User: Which surface does this minibinder cover on its target, a nucleotidyltransferase from Bacillaceae?

Target: MMKAIASHEGGLTWQQAVKKVIRNVMVEYYRAVPSLRSPFYMLKLIETYRRLLHPHLFESPIHYYTVLAKITDHLLQFFTSGAEAQRSPLLLFAQATYRHGKGRGKTNVDIDFVYEEDGTYTMRKLLLEDAPSFVYHYAQIAPAACKQTFGFYPKKIEFCSLLTGERMVETTDTFQLILVT

Starting binder: ITFKEEVKKDLKDEEDYERHDNIMMGKVYGAIFKRLRNKGFLSEETLQQAIERIREQLGDEALEAFLETFYSKN

In silico complex, binder last:
Amino acid sequence: MMKAIASHEGGLTWQQAVKKVIRNVMVEYYRAVPSLRSPFYMLKLIETYRRLLHPHLFESPIHYYTVLAKITDHLLQFFTSGAEAQRSPLLLFAQATYRHGKGRGKTNVDIDFVYEEDGTYTMRKLLLEDAPSFVYHYAQIAPAACKQTFGFYPKKIEFCSLLTGERMVETTDTFQLILVT
Amino acid sequence: ITFKEEVKKDLKDEEDYERHDNIMMGKVYGAIFKRLRNKGFLSEETLQQAIERIREQLGDEALEAFLETFYSKN
């Protein structure tokens, strides 16, 4: 018998488990050509990968199915509408490093999606909780991290809540574009 | 609260657990498609395709739960 119970201090939260599911779903979704990307394909992928969710991580069975319904509804909303299904990301779950200067001023930045259209780059960041402090700090660092790591400076960031379906768009500062150039 | 573990214990059959989960997913999808219809984003063709896929992938009992939830008064 495994000692999995004794190993629980690793502390996987339901949010971390859901993020793993979303990563698997979206990686496989974008591996398909645009013509095969449909709401039903997304539903199939979610059904496949939700089996990775351990029900005891949730407050209750009702909580489990409620969260699943919300993330499913909002993934459909954000990724399977006509124009959204046609675009493929330039970056998919990439990691960038922001260097603050000499002496170990480095911060790892998780990049969920970057899309390119007509020489313009848009970041999309998925959220599983209301985190205005995180949004503020992420918006200040992530475009610069993208420039330092990948050589381009995103013009905007879309923050998409998988729990509420809300989308918030932040445009990057013109001064930051001048400073980076 | 412990209904999921109690069902597994009483039945001891992974198929019975999966059957119950499929029914619950029928309800989940019913709620999702109900919201899409209320927002005006659901065509009749899309609904019929959803019905066919739920029956094929989750079974008749899940489809019954889907339809009950989708057409419920709320």
């Amino acid at each position: 018998m495994m000692k999995a119970i004794a190993s629980h201090e690793g502390g996987l939260t339901w949010q971390q488990a859901v993020k793993k599911v979303i990563r698997n779903v979206m990686v496989e979704y974008y591996r398909a050509v645009p013509s095969l990307r449909s709401p039903f394909y997304m539903l199939k992928l979610i059904e496949t990968y939700r089996r990775l969710l351990h029900p005891h991580l949730f407050e209750s069975p009702i909580h489990y199915y409620t969260v699943l319904a919300k993330i499913t509804d909002h993934l459909l909303q954000f990724f399977t509408s006509g124009a959204e299904a046609q675009r493929s990301p330039l970056l998919l779950f990439a990691q960038a490093t922001y260097r603050h200067g000499k002496g170990r001023g480095k911060t790892n930045v998780d990049i969920d999606f970057v899309y390119e259209e007509d020489g313009t780059y848009t970041m999309r960041k998925l959220l599983l909780e209301d985190a205005p402090s995180f949004v503020y700090h992420y918006a200040q660092i992530a475009p610069a991290a993208c420039k330092q790591t990948f050589g381009f400076y995103p013009k905007k960031i879309e923050f998409c809540s998988l729990l509420t379906g809300e989308r918030m768009v932040e445009t990057t500062d013109t001064f930051q574009l001048i400073l980076v150039t | 609260i412990t209904f999921k573990e109690e069902v597994k214990k009483d039945l001891k059959d992974e198929e019975d657990y999966e059957r119950h989960d499929n029914i619950m997913m029928g309800k989940v999808y019913g709620a999702i498609f109900k919201r899409l219809r209320n927002k005006g984003f659901l065509s009749e063709e899309t609904l019929q395709q959803a019905i066919e896929r739920i029956r094929e992938q989750l079974g008749d009992e899940a489809l019954e739960a889907f339809l009950e939830t989708f057409y419920s008064k709320n």

Model: A largely helical face, where nonpolar side chains lie among charged ones. The structures and binding outcomes here all come from computation, not laboratory measurement.

User: Which way does Glu6Tyr, in the binder's first helix, shift affinity?

Model: Upward; predicted affinity rises. Glutamate has no steady contact, whereas tyrosine rests on target Pro61, and binder Phe3 gains target Pro55 and Ser60. The ring plausibly helps settle a loosely attached helix. This becomes the working design.

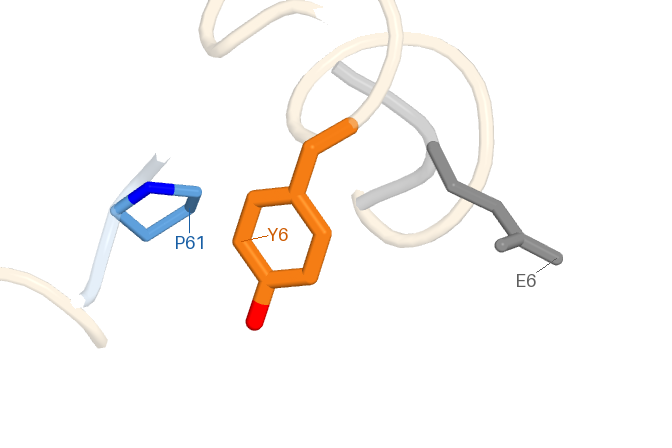
Glu6Tyr beside target Pro61, with the old side chain gray, the new one orange and the target blue. Throughout, dashed lines are the polar contacts of just the one model drawn; the discussion ignores those that don't recur across predictions.

User: How does Leu11Tyr, in the following loop, affect recognition?

Model: Predicted recognition is essentially the same. Neither side chain steadily touches the target, though contacts shuffle along the first helix. The working design stays.

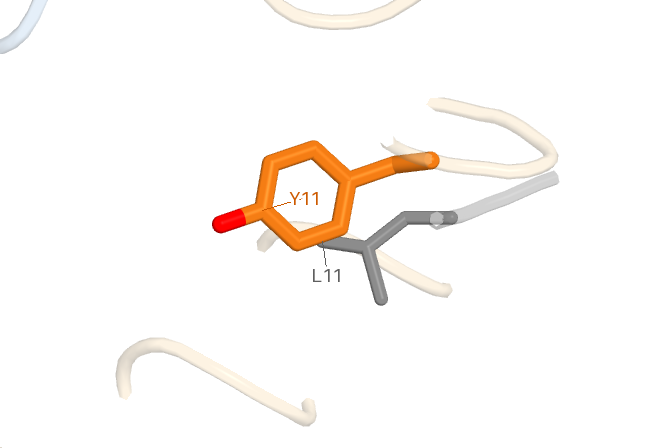
Leu11Tyr, with no target residue near enough to draw.

User: What do Thr46Phe, Gln49Tyr and Ala50Leu, in the third helix, do to the bound state?

Model: They are predicted to destabilise it, and are dropped. All three positions touch target Phe40 before and after. The new phenylalanine adds target Pro39, but binder Phe33 loses Phe40. The combined bulk may crowd this patch.

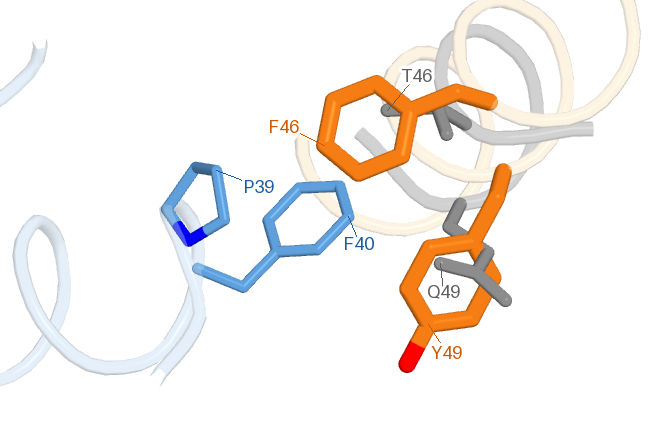
Thr46Phe and Gln49Tyr beside target Pro39 and Phe40.

User: True or false: the Phe3Leu, Met25Phe variant binds about as well as the working design?

Model: False; predicted binding is far worse, so neither is kept. Binder Phe3 ordinarily meets target Pro55, Ser60, Pro61 and Tyr64, while second-helix Met25 meets target Arg50, Tyr65 and Leu68. The variant cannot be placed reliably. A rigid ring may not fit where flexible methionine does, but the changes are not separated here.

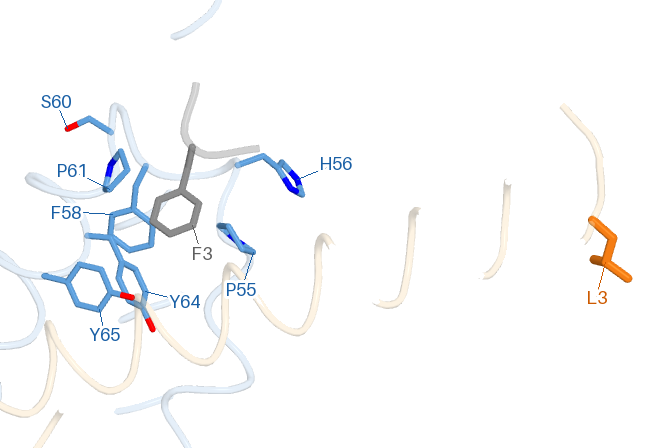
Phe3Leu overlaid on the earlier pose, near target Pro55, Ser60, Pro61 and Tyr64.

User: Where does affinity go with Asp21Pro, Phe33Arg and Leu58Thr?

Model: Sharply downward in the prediction, with no dependable pose, so the working design stands. Binder Asp21 forms a salt bridge with target Arg50 and a hydrogen bond to Tyr65; binder Phe33 covers target Phe40 and Leu43; binder Leu58 grazes target Glu47. Proline could distort the second helix, and arginine could bring charge into a nonpolar patch.

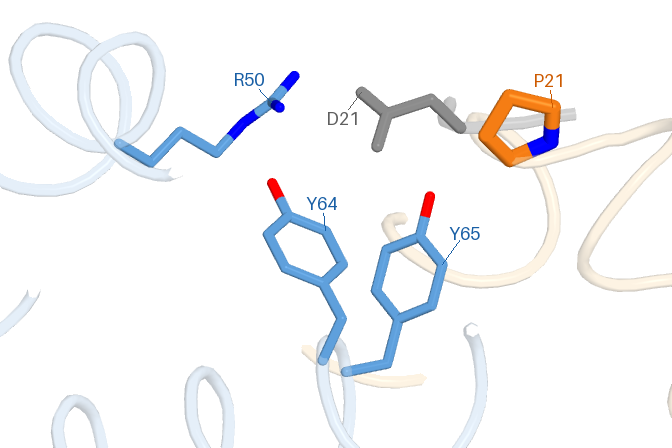
Asp21Pro near target Arg50, Tyr64 and Tyr65.

User: What happens to recognition with Val28Ile and Ile32Ala, in the second helix?

Model: Predicted recognition improves greatly, and both join the working design. Isoleucine keeps valine's contacts with target Tyr65 and Ala69 and adds Leu68 and Thr72. Alanine gives up target Thr72 but retains Asp73. The pose shifts, and binder Tyr29 gains a hydrogen bond to the backbone of target Glu47. Together, the changes may let the helix sit more snugly.

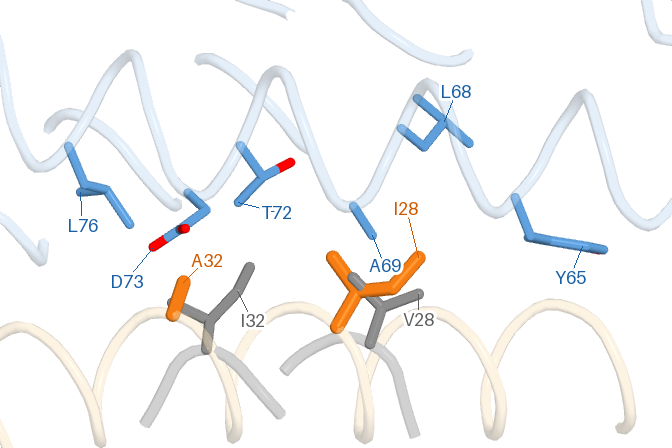
Val28Ile and Ile32Ala facing target Tyr65, Leu68, Ala69, Thr72 and Asp73.

User: How would you characterise the bound state after Asn22Asp, Met24Glu and Asn38Glu?

Model: Strongly destabilised, as modelled, with no trustworthy placement; none is kept. Neither asparagine has a steady target contact, but the methionine lies against target Tyr65. Losing that packing, adding negative charge along the second helix, or both could be responsible.

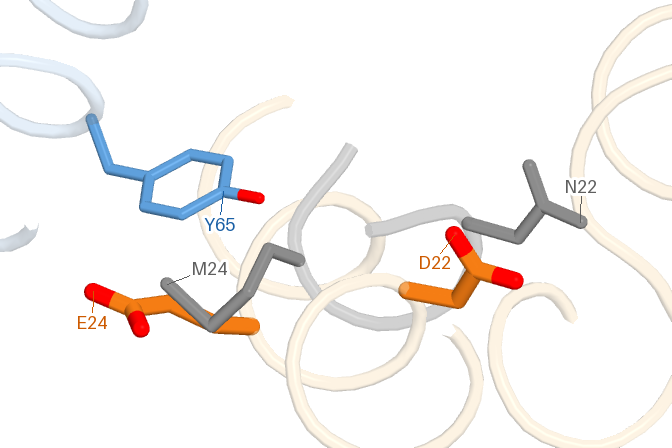
Met24Glu and Asn22Asp overlaid on the earlier pose, with target Tyr65.

User: Claim: the Tyr6Phe variant and the working design bind about equally.

Model: True, as predicted. Phenylalanine keeps target Pro61 and adds Pro55, Ser60 and Tyr64, without evident benefit. The hydroxyl seems dispensable, but tyrosine stays.

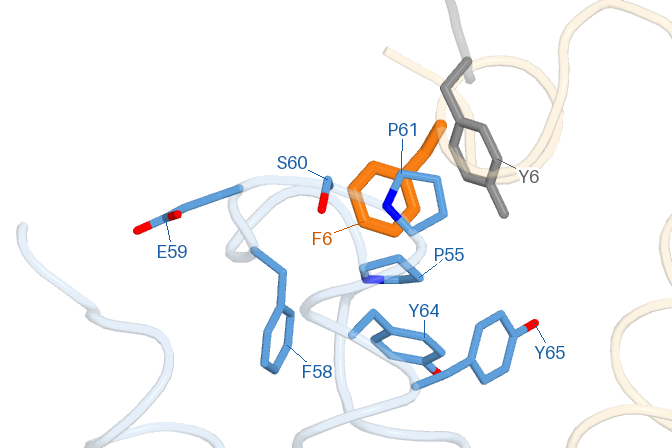
Tyr6Phe among target Pro55, Ser60, Pro61 and Tyr64.

User: Predict how Asp10Tyr, Leu11Tyr and Arg53Tyr shift affinity.

Model: Upward; expected affinity rises, and all three enter the working design. Binder positions 10 and 11, previously without steady contacts, both reach target Pro61. In the third helix, arginine touches target Phe40 and Lys44, putting like charges close together. Tyrosine keeps both partners without that repulsion and adds target Leu43 and Glu47. Either region could supply the gain.

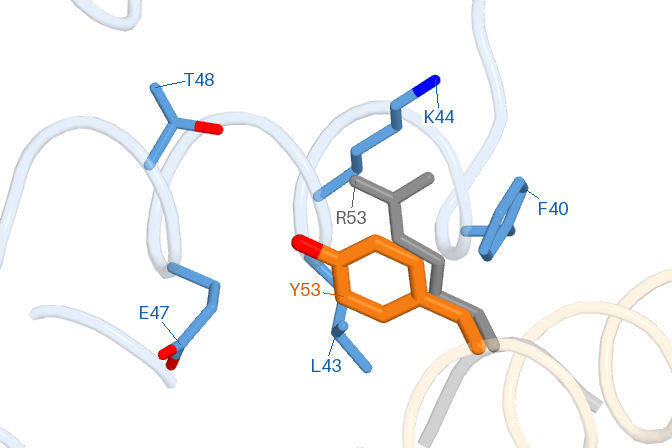
Arg53Tyr beside target Phe40, Leu43, Lys44 and Glu47.

User: Help me understand how Ile28Gln, Ala50Trp and Leu58Asn affect recognition.

Model: Predicted recognition suffers, so they are set aside. Glutamine hydrogen-bonds to the backbone of target Tyr65 but loses Leu68 and Thr72. Tryptophan presses on target Leu43 and Lys44, where alanine only skims the surface. Asparagine replaces packing against target Glu47 with a hydrogen bond. The new polar bonds may not repay the lost nonpolar contact.

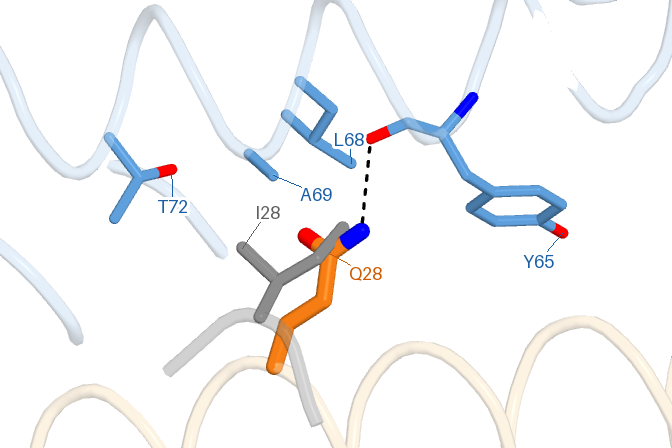
Ile28Gln facing target Tyr65, Leu68, Ala69 and Thr72.

User: How does the bound state respond to Phe3Tyr, Met24Arg and Lys39Arg?

Model: Its computed stability is about the same, and the working design holds. Tyrosine only brushes target His56, whereas phenylalanine covers it and Pro55. Binder Arg24 still leans on target Tyr65, suggesting methionine is not essential there. Binder Arg39 touches target Gln77 without lysine's hydrogen bond.

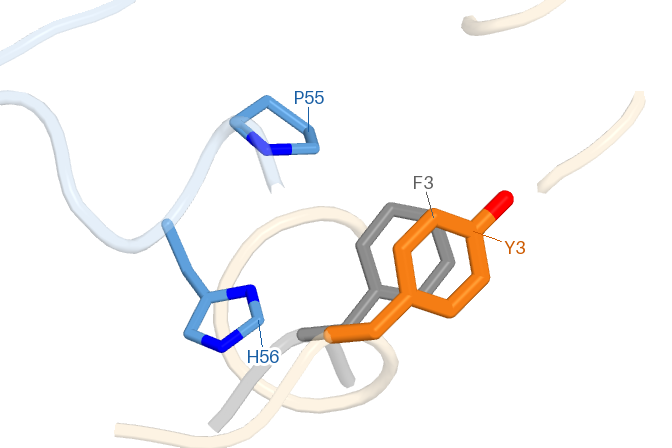
Phe3Tyr near target Pro55 and His56.

User: True or false: Leu36Ser leaves binding about equal?

Model: True, by prediction. Leucine, late in the second helix, contacts target Pro39 and Leu76; serine scarcely reaches Leu76. Binder Phe33 picks up target Phe40, perhaps compensating. Leucine stays.

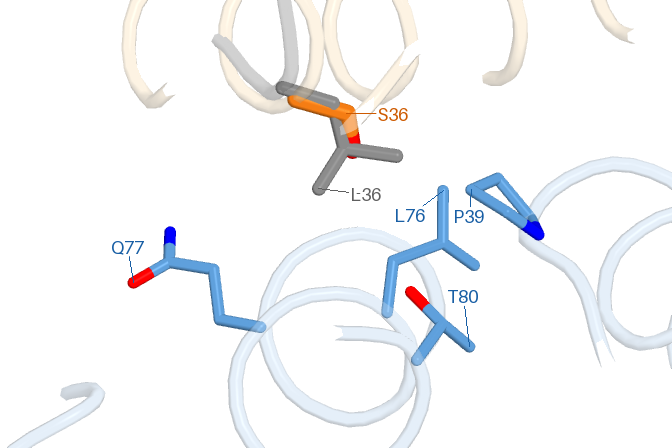
Leu36Ser near target Pro39, Leu76, Gln77 and Thr80.

User: In which direction do Arg35Met and Lys39Arg move affinity?

Model: Neither; predicted affinity is roughly unchanged, and they are not adopted. Methionine loses the salt bridge to target Asp73 but touches it and Gln77. Binder position 39 again trades its hydrogen bond for packing. These polar links appear replaceable.

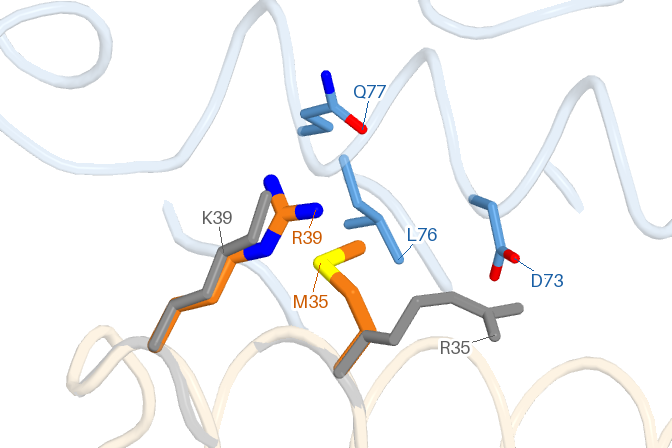
Arg35Met and Lys39Arg beside target Asp73, Leu76 and Gln77.

User: What do Tyr6Leu and Asp21Leu mean for recognition?

Model: Modelled recognition looks much the same, so neither carries forward. Binder Leu6 keeps target Pro55 and His56 but loses Pro61. Binder Leu21 exchanges aspartate's polar bonds for packing against target Arg50, Tyr64 and Tyr65. Binder Tyr11 gains a hydrogen bond to that Tyr65, possibly offsetting some loss.

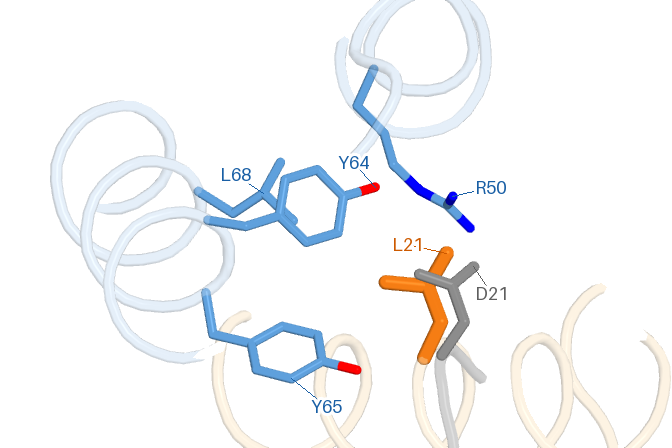
Asp21Leu among target Arg50, Tyr64, Tyr65 and Leu68.

User: What is the impact of Tyr6Glu, Tyr10Phe and Tyr17Leu on the bound state?

Model: Its predicted stability is essentially unaltered. Binder positions 6 and 17 lose their steady contacts, including target Pro55, while position 10 keeps target Pro61. The contacts do not explain this tolerance, though the rings at binder positions 10 and 11 may now make Tyr6 redundant. The working design stays.

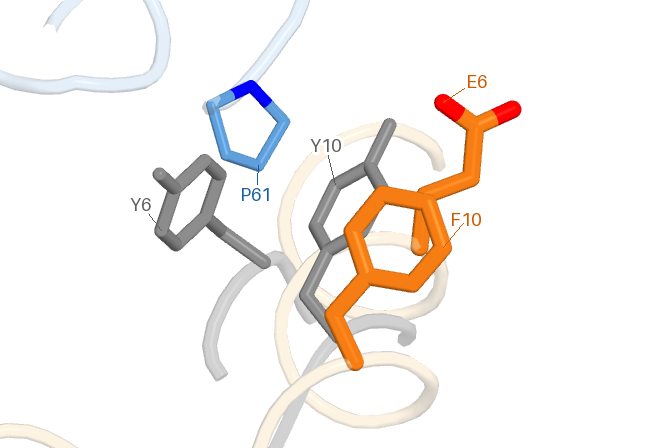
Tyr6Glu and Tyr10Phe with target Pro61.

User: Claim: the Gln49Ile, Leu58Arg variant roughly matches the working design.

Model: True for predicted binding, so neither is retained. Isoleucine, like glutamine, rests on target Phe40. Arginine keeps leucine's contact with target Glu47 and adds a salt bridge, but approaches target Arg50, so attraction and repulsion may cancel.

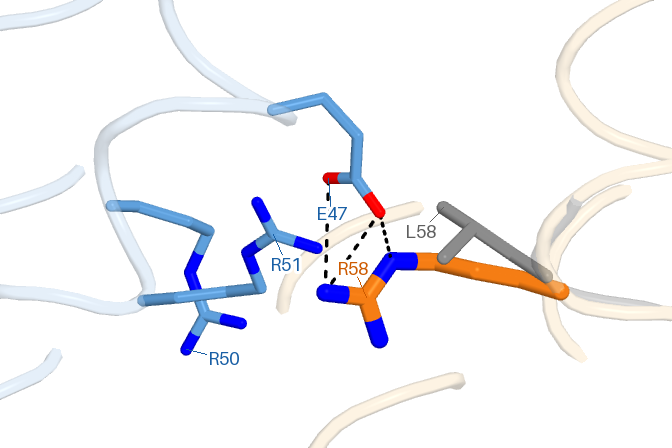
Leu58Arg near target Glu47, Arg50 and Arg51.

User: Which way does Phe3Leu alone shift affinity?

Model: Neither way appreciably, in the prediction. Leucine retains target Pro55 and loses His56; phenylalanine stays. This points to Met25Phe in the earlier paired variant, although the working design has since changed.

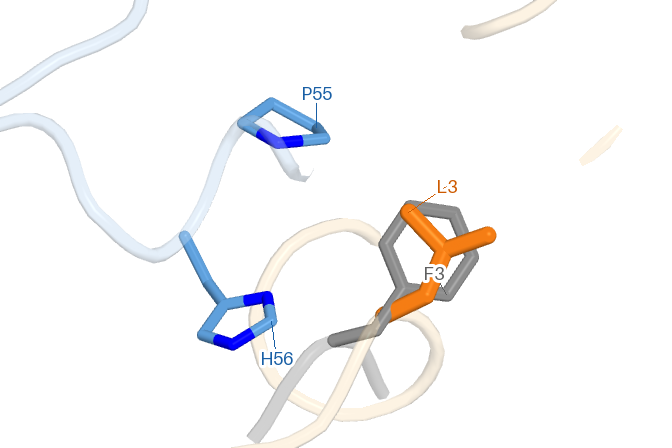
Phe3Leu beside target Pro55 and His56.

User: How well does the binder recognise the target with Gln49Glu?

Model: About equally well, as computed. The similarly shaped side chains both touch target Phe40, and the charge seems tolerated. Glutamine stays.

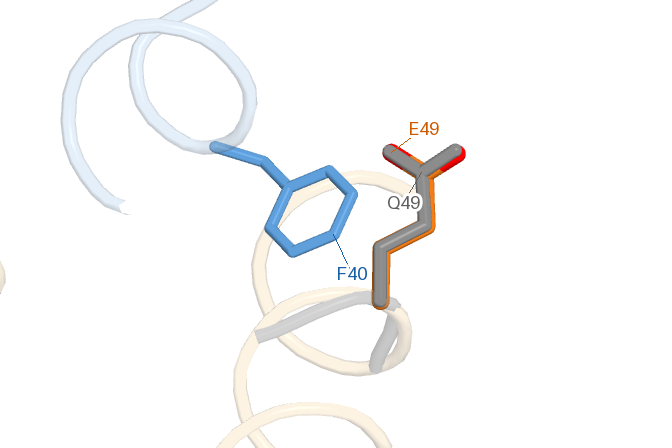
Gln49Glu beside target Phe40.

User: Which design ranks best overall?

Model: The one carrying Glu6Tyr, Asp10Tyr, Leu11Tyr, Val28Ile, Ile32Ala and Arg53Tyr. It is predicted to bind far better than the start, with a confidently modelled interface.

Its sequence: ITFKEYVKKYYKDEEDYERHDNIMMGKIYGAAFKRLRNKGFLSEETLQQAIEYIREQLGDEALEAFLETFYSKN

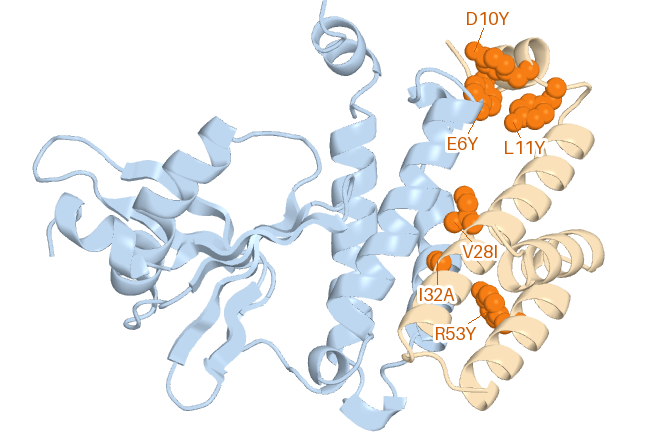
The whole complex, with the target pale blue, the binder pale orange and side chains differing from the start as orange spheres.

User: What does this target want from a binder?

Model: The predictions favour a closely fitting second helix. That means nonpolar Ile28 against target Tyr65, Leu68, Ala69 and Thr72, paired with small Ala32 on the binder. Alongside them, binder Met25 lies on target Arg50 and Leu68, binder Tyr29 hydrogen-bonds to target Glu47, and binder Phe33 covers target Leu43.

On the flanks, they favour rings at binder positions 6, 10 and 11 around target Pro61, though not every ring seems necessary, and uncharged binder Tyr53 beside target Lys44. Binder positions 3, 35, 36, 39 and 49 tolerate some substitution, and individual salt bridges appear optional.

They disfavour variants that put proline at binder position 21, a ring at 25, glutamine at 28, arginine at 33, several extra acids along the second helix, or combined bulk at 46, 49 and 50. Each warning comes from grouped changes, so individual blame remains an inference.